A site rich in acidic side chains, with stretches of exposed backbone between them, poses a chemical problem: a binder must make up for the water it displaces from these polar groups. The target here, a phage protein (N4 Gp49/phage Sf6 gene 66) family member from Sinirhodobacter huangdaonensis, presented such a site along a strand and its neighbouring helices. All structures and effects on binding described below were computed, and none was measured.

Target sequence: MLEAAAQDGSLREIWLDIDRVRINDEQDIEAEIKGKGLTAARITPNMIDAEIVGEEYHVFPGSSLTICCLTLKNGFTVTGESACASPGNFDAEIGRKIAWGNAREKIWPLMGFRLRDQLSA

Starting minibinder, 63 residues: MKIKQYKYKGYDITVYKLKNSLLVKVFDEDERFVFRESYDYNPSEKELEEIIDEVEKKIDELQ

In silico complex, binder last:
Amino acid sequence: MLEAAAQDGSLREIWLDIDRVRINDEQDIEAEIKGKGLTAARITPNMIDAEIVGEEYHVFPGSSLTICCLTLKNGFTVTGESACASPGNFDAEIGRKIAWGNAREKIWPLMGFRLRDQLSA
Amino acid sequence: MKIKQYKYKGYDITVYKLKNSLLVKVFDEDERFVFRESYDYNPSEKELEEIIDEVEKKIDELQ
């Protein structure tokens, strides 16, 4: 819940916890899948996170644009972006987290395509 | 490149190094992803030790 009393430290902790909330939600879904006995081959969040071996960031000077580049085990890369519409709302730490999440989401279809190839051989 | 991988209090800590960046990933005993820390520089040996100490401190706080 994001209605916690806003203090300078509290707002930063809420933003820093965005990645943790996403990971926890994915873990709750994983537990439900296992509890229902759905065991056919599939891509899990842990497989996505295990695939990432590099994480790099760039902020374009004079703008609020942050790009995250994730490097996978085989050297392939994916990118994600974050941009703030108002320069006054720019926060480098938040921009990195959003860009990271957007890059990570692109890994799912790549892993699924590879798995399908493996199963179709 | 993976430059270090070891267990600390049951957690799997793995460190990857690229040309100008470092990534530390932490998985728990059940192989569930817990957190990561990234650094926009190639740390010296002393800086790497400090990074590892802080990561282990974060793990201690999860206990």

In the starting model, the binder's Tyr16, Leu18 and Leu23 lay along target residues Ile52 to Glu56. Binder Lys25, Phe27 and Phe33 gathered around target Asp49, while binder Arg36 and Ser38 met target Glu55. Each trial was compared with the baseline, the best design up to that point.

## Trial 1: position 38

Proline in place of the binder's Ser38 came out ahead in the prediction and entered the baseline. Proline still rested against target Glu55 but gave up serine's hydrogen bond to it, and a salt bridge between binder Asp40 and target Arg96 also disappeared. The contacts did not explain the gain, although proline may have stiffened the backbone in a suitable shape.

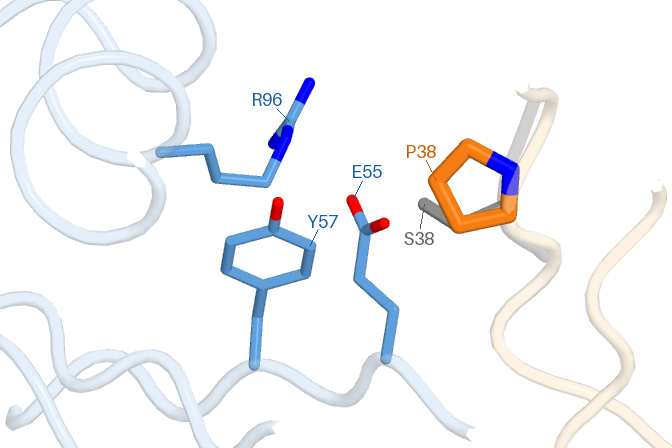
Proline (orange) in place of binder Ser38 (gray), with target Glu55, Tyr57 and Arg96 (blue). Each close-up shows one of several predicted models, with close polar atoms joined by dashes; only those that persist from model to model count as bonds in the text.

## Trial 2: position 38

Arginine in place of the binder's new Pro38 was predicted to be severely damaging. Proline had lain against target Glu55, whereas the variant could not be placed reliably. An opposite charge was evidently not enough beside that glutamate, perhaps because arginine added bulk and released the backbone.

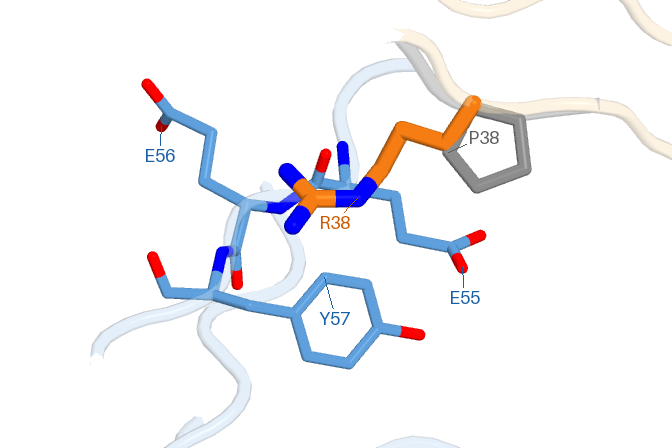
Arginine in place of binder Pro38, overlaid on the earlier pose, with target Glu55, Glu56 and Tyr57.

## Trial 3: position 16

With tryptophan in place of the binder's Tyr16, predicted affinity increased, and the replacement was kept. Both aromatic side chains reached from the second strand to target Val53. The broader indole ring may have covered this nonpolar residue more fully.

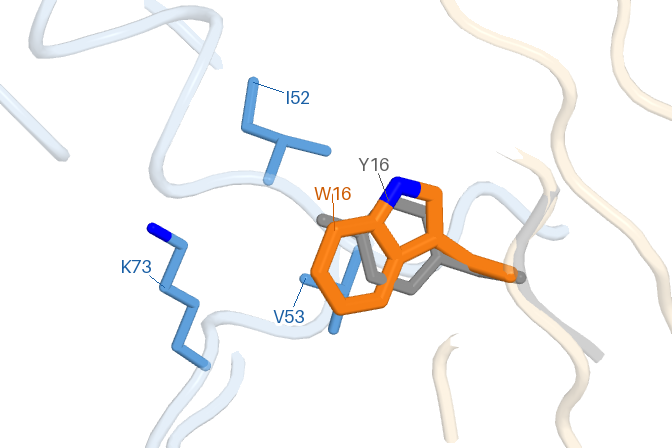
Tryptophan in place of binder Tyr16, with target Ile52, Val53 and Lys73.

## Trial 4: positions 18, 32 and 36

A binder with phenylalanine in place of Leu18, tyrosine in place of Arg32 and leucine in place of Arg36 came out far behind in the prediction. In the baseline, Leu18 touched target Gly54 and Thr71, Arg32 grazed target Asn46, and Arg36 engaged target Glu55 and Trp100. The variant had no dependable binding geometry, and this trial alone could not apportion the loss.

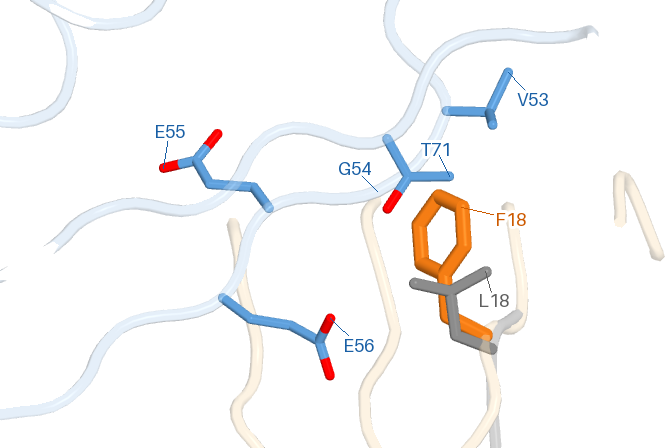
Phenylalanine in place of binder Leu18, overlaid on the earlier pose, with target Val53 to Glu56 and Thr71.

## Trial 5: position 23

Glutamine in place of the binder's Leu23 sharply decreased predicted affinity. From the third strand, leucine had covered target Ile52, Val53, Gly54 and Glu55, whereas glutamine lay only against Val53 and hydrogen-bonded to Glu55. Binder Trp16 gained contact with target Lys73, and binder Ser21 lost target Glu56. The new interactions apparently could not repay the lost nonpolar packing.

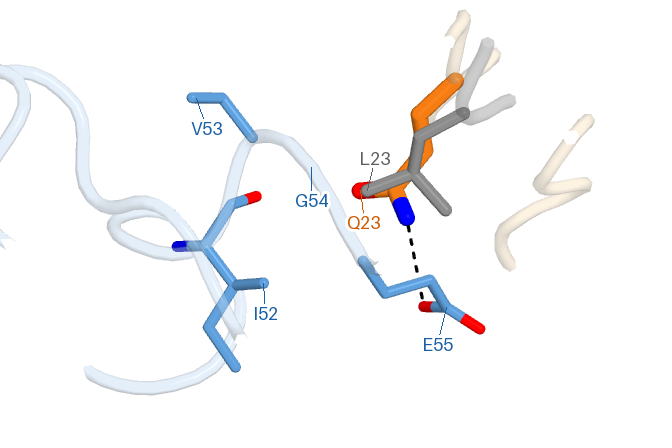
Glutamine in place of binder Leu23, with target Ile52 to Glu55.

## Trial 6: position 18

Glutamate in place of the binder's Leu18 was predicted to be very harmful. This loop leucine had nestled against target Gly54 and Thr71, but glutamate only brushed those residues, Val53 and Glu56. A carboxylate is costly to remove from water, and this one may also have been repelled by Glu56.

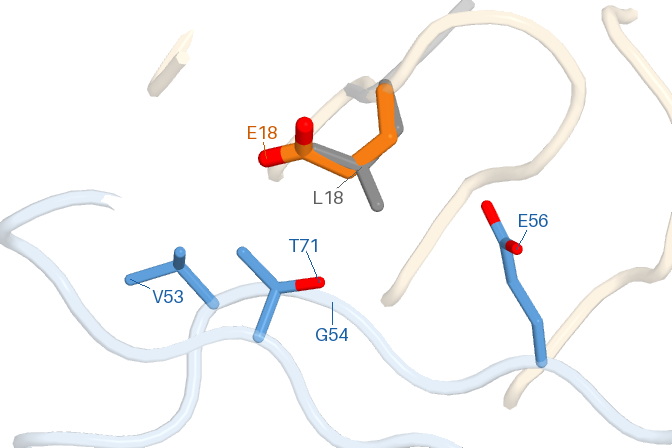
Glutamate in place of binder Leu18, with target Val53, Gly54, Glu56 and Thr71.

## Trial 7: position 36

Leucine in place of the binder's Arg36, now on its own, fell far behind in the prediction. Arginine had extended from the fourth strand to lie against target Trp100 and form a salt bridge with Glu55. With leucine, which is shorter and uncharged, no convincing complex emerged. This replacement alone could have accounted for the outcome of trial 4.

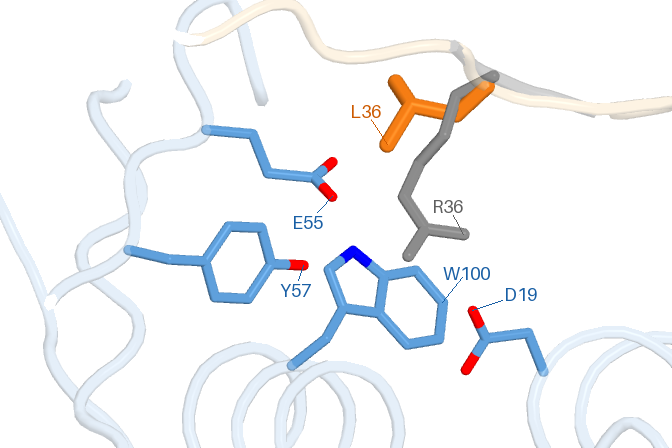
Leucine in place of binder Arg36, overlaid on the earlier pose, with target Asp19, Glu55, Tyr57 and Trp100.

## Trial 8: position 23

With proline in place of the binder's Leu23, predicted affinity decreased steeply. The binder adopted a different pose, and proline held no consistent contact where leucine had spanned target Ile52 to Glu55. Proline lacks a backbone amide hydrogen, so it may have disturbed the strand as well as removing leucine's reach.

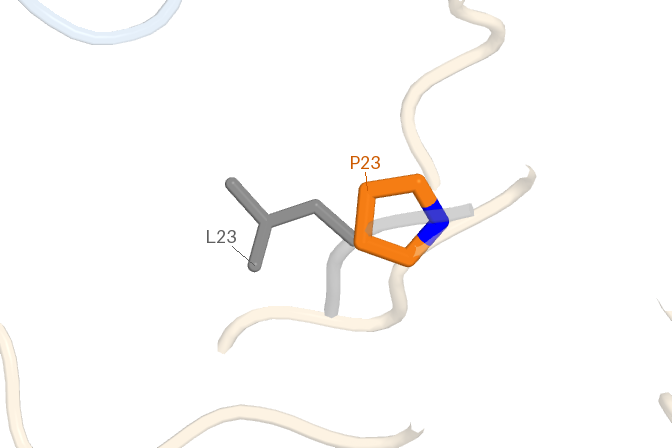
Proline in place of binder Leu23, with the earlier binder overlaid on the variant's pose.

## Trial 9: position 18

Taken alone, phenylalanine in place of the binder's Leu18 was predicted to be highly damaging. The ring retained leucine's contacts with target Gly54 and Thr71 and added Val53, so the contacts offered no clear explanation. Together with the glutamate result, this suggested a need for leucine's size and shape as well as its nonpolar character.

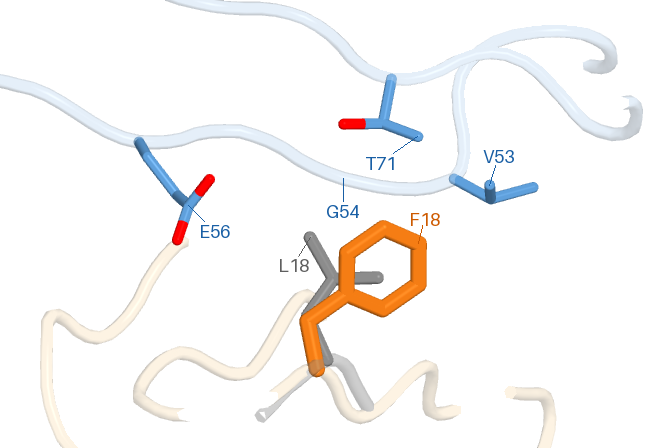
Phenylalanine in place of binder Leu18, with target Val53, Gly54, Glu56 and Thr71.

## Trial 10: position 33

Tyrosine in place of the binder's Phe33 came out behind in the prediction. This loop position kept its packing against target Asp49 and its backbone hydrogen bond to Asn46, while adding contact with target Ile23 and a backbone hydrogen bond to Gln27. These additions left the loss unexplained, though partial burial of the hydroxyl may have carried a cost.

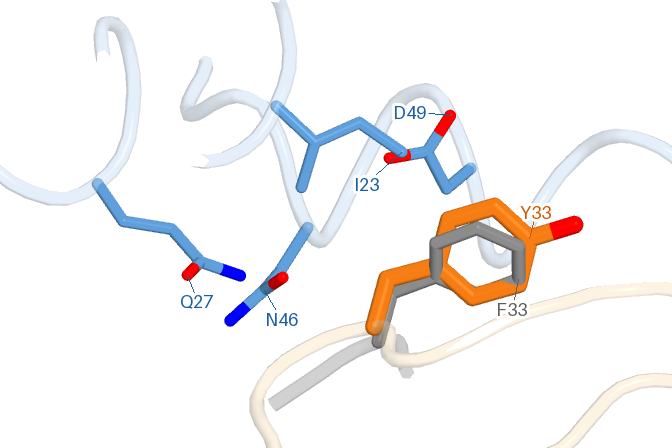
Tyrosine in place of binder Phe33, with target Ile23, Gln27, Asn46 and Asp49.

## Trial 11: position 25

Glutamate in place of the binder's Lys25 caused a large decrease in predicted affinity. From the third strand, lysine had hydrogen-bonded to the backbone of target Asp49, Ala50 and Ile52, and without it the binder's placement became uncertain. A carboxylate cannot donate hydrogen bonds to carbonyl oxygens, and its charge probably opposed this acidic region.

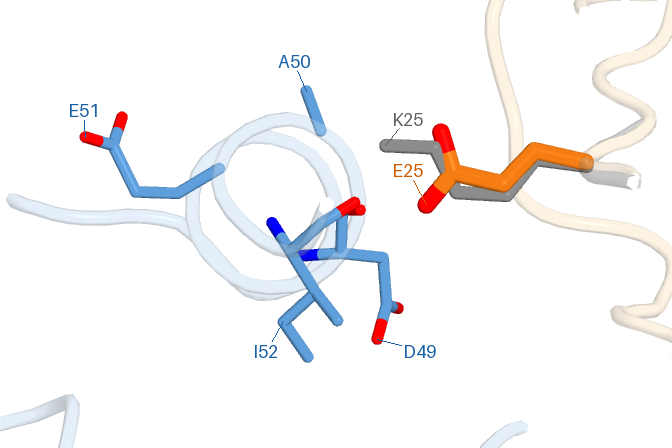
Glutamate in place of binder Lys25, overlaid on the earlier pose, with target Asp49 to Ile52.

## Trial 12: position 23

Arginine in place of the binder's Leu23 was predicted to be strongly harmful. Leucine's fit over target Ile52 to Glu55 gave way to a complex that could not be modelled with confidence. Despite the nearby acid, this position seemed to require a compact hydrocarbon side chain lying close to the target strand.

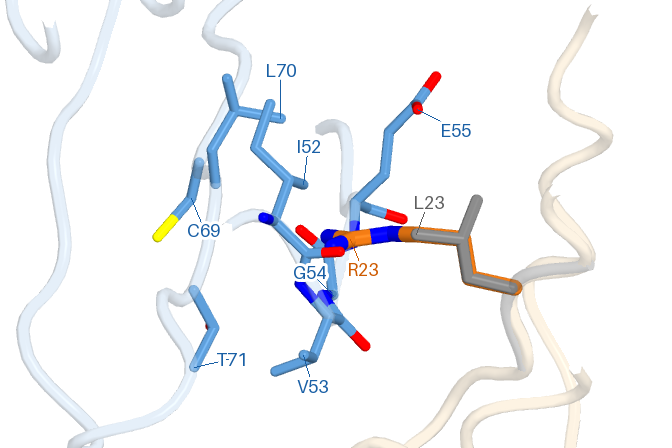
Arginine in place of binder Leu23, overlaid on the earlier pose, with target Ile52 to Glu55 and Cys69 to Thr71.

## Trial 13: position 27

Isoleucine in place of the binder's Phe27 left the design far behind in the prediction. The third-strand ring had rested on target Asp49 and Ala50, and the variant found no reliable orientation. Isoleucine is also hydrophobic, but probably lacked the reach or flat face to cover this helical surface.

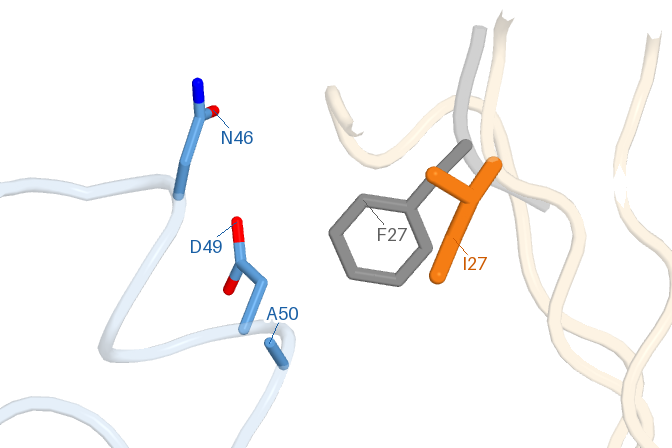
Isoleucine in place of binder Phe27, with target Asn46, Asp49 and Ala50.

## Trial 14: position 27

With leucine in place of the binder's Phe27, predicted affinity again decreased greatly. Leucine made no lasting contact with the target, losing the ring's hold on Asp49 and Ala50. That two differently branched side chains fared so poorly strengthened the inference that the ring's size and shape mattered.

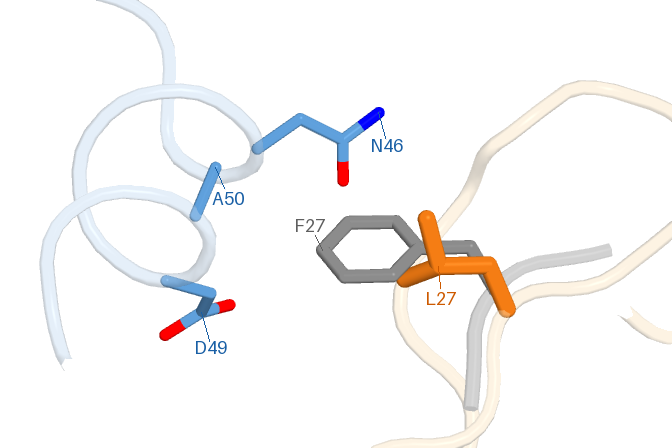
Leucine in place of binder Phe27, with target Asn46, Asp49 and Ala50.

## Trial 15: position 33

Threonine in place of the binder's Phe33 was predicted to be harmful. A hydrogen bond to target Asp49 replaced the packing there, the backbone hydrogen bond to target Asn46 was lost, and binder Phe27 no longer reached target Ala50. The small polar side chain may have left this part of the interface loosely filled.

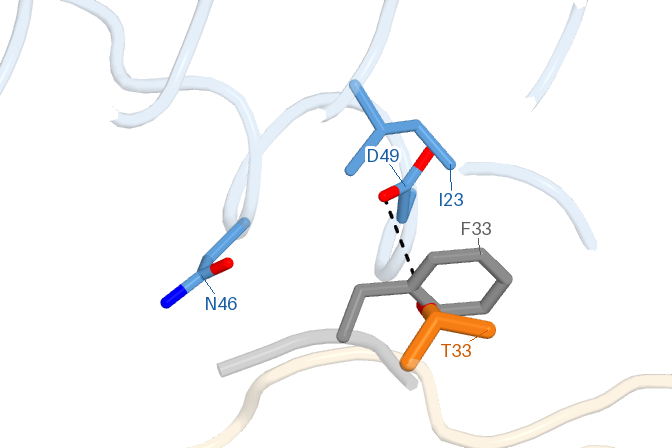
Threonine in place of binder Phe33, with target Ile23, Asn46 and Asp49.

## Trial 16: positions 21, 23 and 36

Valine in place of Ser21, histidine in place of Leu23 and tryptophan in place of Arg36 together put the binder far behind in the prediction. On the target, Ser21 had touched Glu56, Leu23 had covered Ile52 to Glu55, and Arg36 had met Glu55 and Trp100. No trustworthy pose remained. Earlier trials made positions 23 and 36 plausible causes, but none of these replacements was isolated.

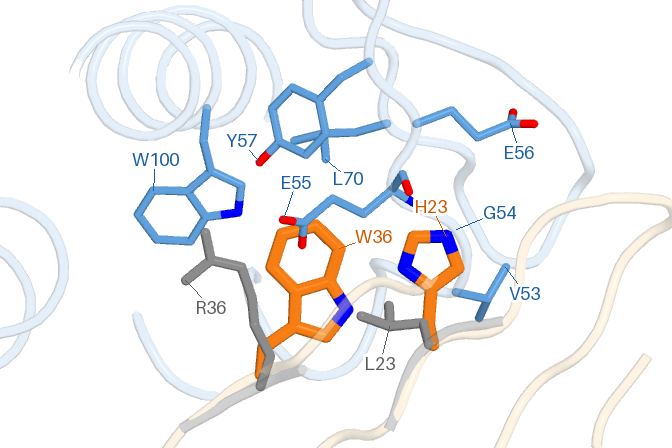
Tryptophan in place of binder Arg36 and histidine in place of Leu23, overlaid on the earlier pose, with target Val53 to Tyr57, Leu70 and Trp100.

## Trial 17: position 9

Arginine in place of the binder's Lys9 was predicted to be harmless, leaving the design about level with the baseline, and was not adopted. Neither side chain made persistent contact with the target from this loop, and the positive charge was preserved.

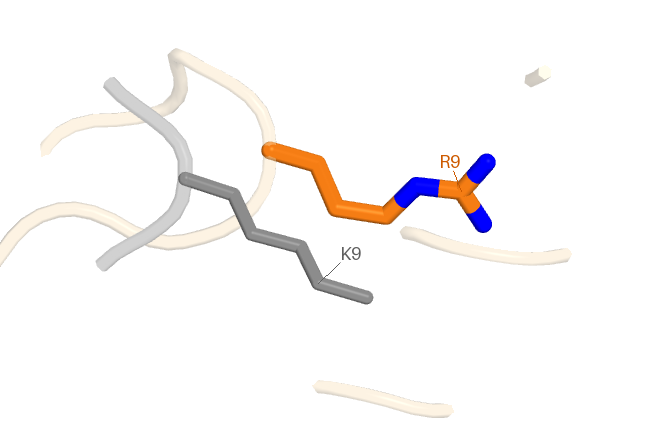
Arginine in place of binder Lys9, with no target residue near enough to show.

## Trial 18: positions 4, 30 and 33

Arginine in place of Lys4, glutamate in place of Asp30 and methionine in place of Phe33 were jointly predicted to be advantageous, and this binder became the baseline. Position 4 had no stable target contact before or after. Binder Glu30 gained a backbone hydrogen bond to target Asn46, while Met33 lost phenylalanine's backbone bond to that residue but still lay against target Asp49. The loop may have settled more favourably, although no single replacement could be credited.

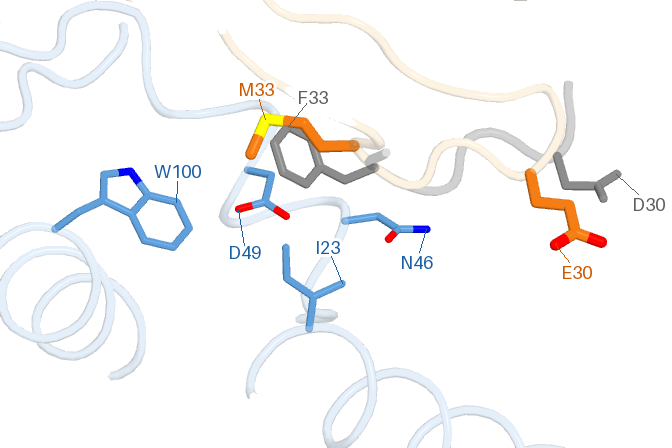
Methionine in place of binder Phe33 and glutamate in place of Asp30, with target Ile23, Asn46, Asp49 and Trp100.

## The resulting design

The design from trial 18 was the best overall and came out far ahead of the start in the prediction, with a confidently modelled interface. It carried the replacements Arg4, Trp16, Glu30, Met33 and Pro38.

Final sequence: MKIRQYKYKGYDITVWKLKNSLLVKVFDEEERMVFREPYDYNPSEKELEEIIDEVEKKIDELQ

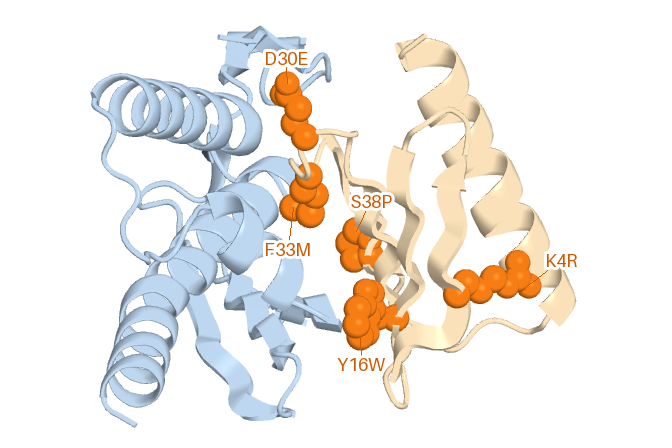
The whole final complex, with the target pale blue, the binder pale orange and side chains that differ from the start as orange spheres.

## What the target asked of a binder

The predictions favoured closely fitted nonpolar side chains along the target strand: binder Leu23 over Ile52 to Glu55, Leu18 against Gly54 and Thr71, and the large ring of Trp16 on Val53. On the adjoining target helix, they preferred the binder's aromatic Phe27 over Asp49 and Ala50. Positive charge was favoured where it had specific partners, with binder Lys25 bonding to the target backbone, and binder Arg36 lying against target Trp100 while forming salt bridges to Glu55 and, in the final model, Asp19.

Other binder positions allowed some change. Proline was preferred at position 38, beside target Glu55. Methionine at position 33 suited target Asp49 as part of a combination, whereas tyrosine and threonine were disfavoured.

The predictions argued against polar residues or proline at binder position 23, glutamate or phenylalanine at 18, smaller aliphatic residues at 27, arginine at 38, and loss of the positive charge at 25 or 36. Neither added contacts nor added positive charge reliably increased predicted affinity, which appeared to depend on how well each side chain fitted its own patch of the target.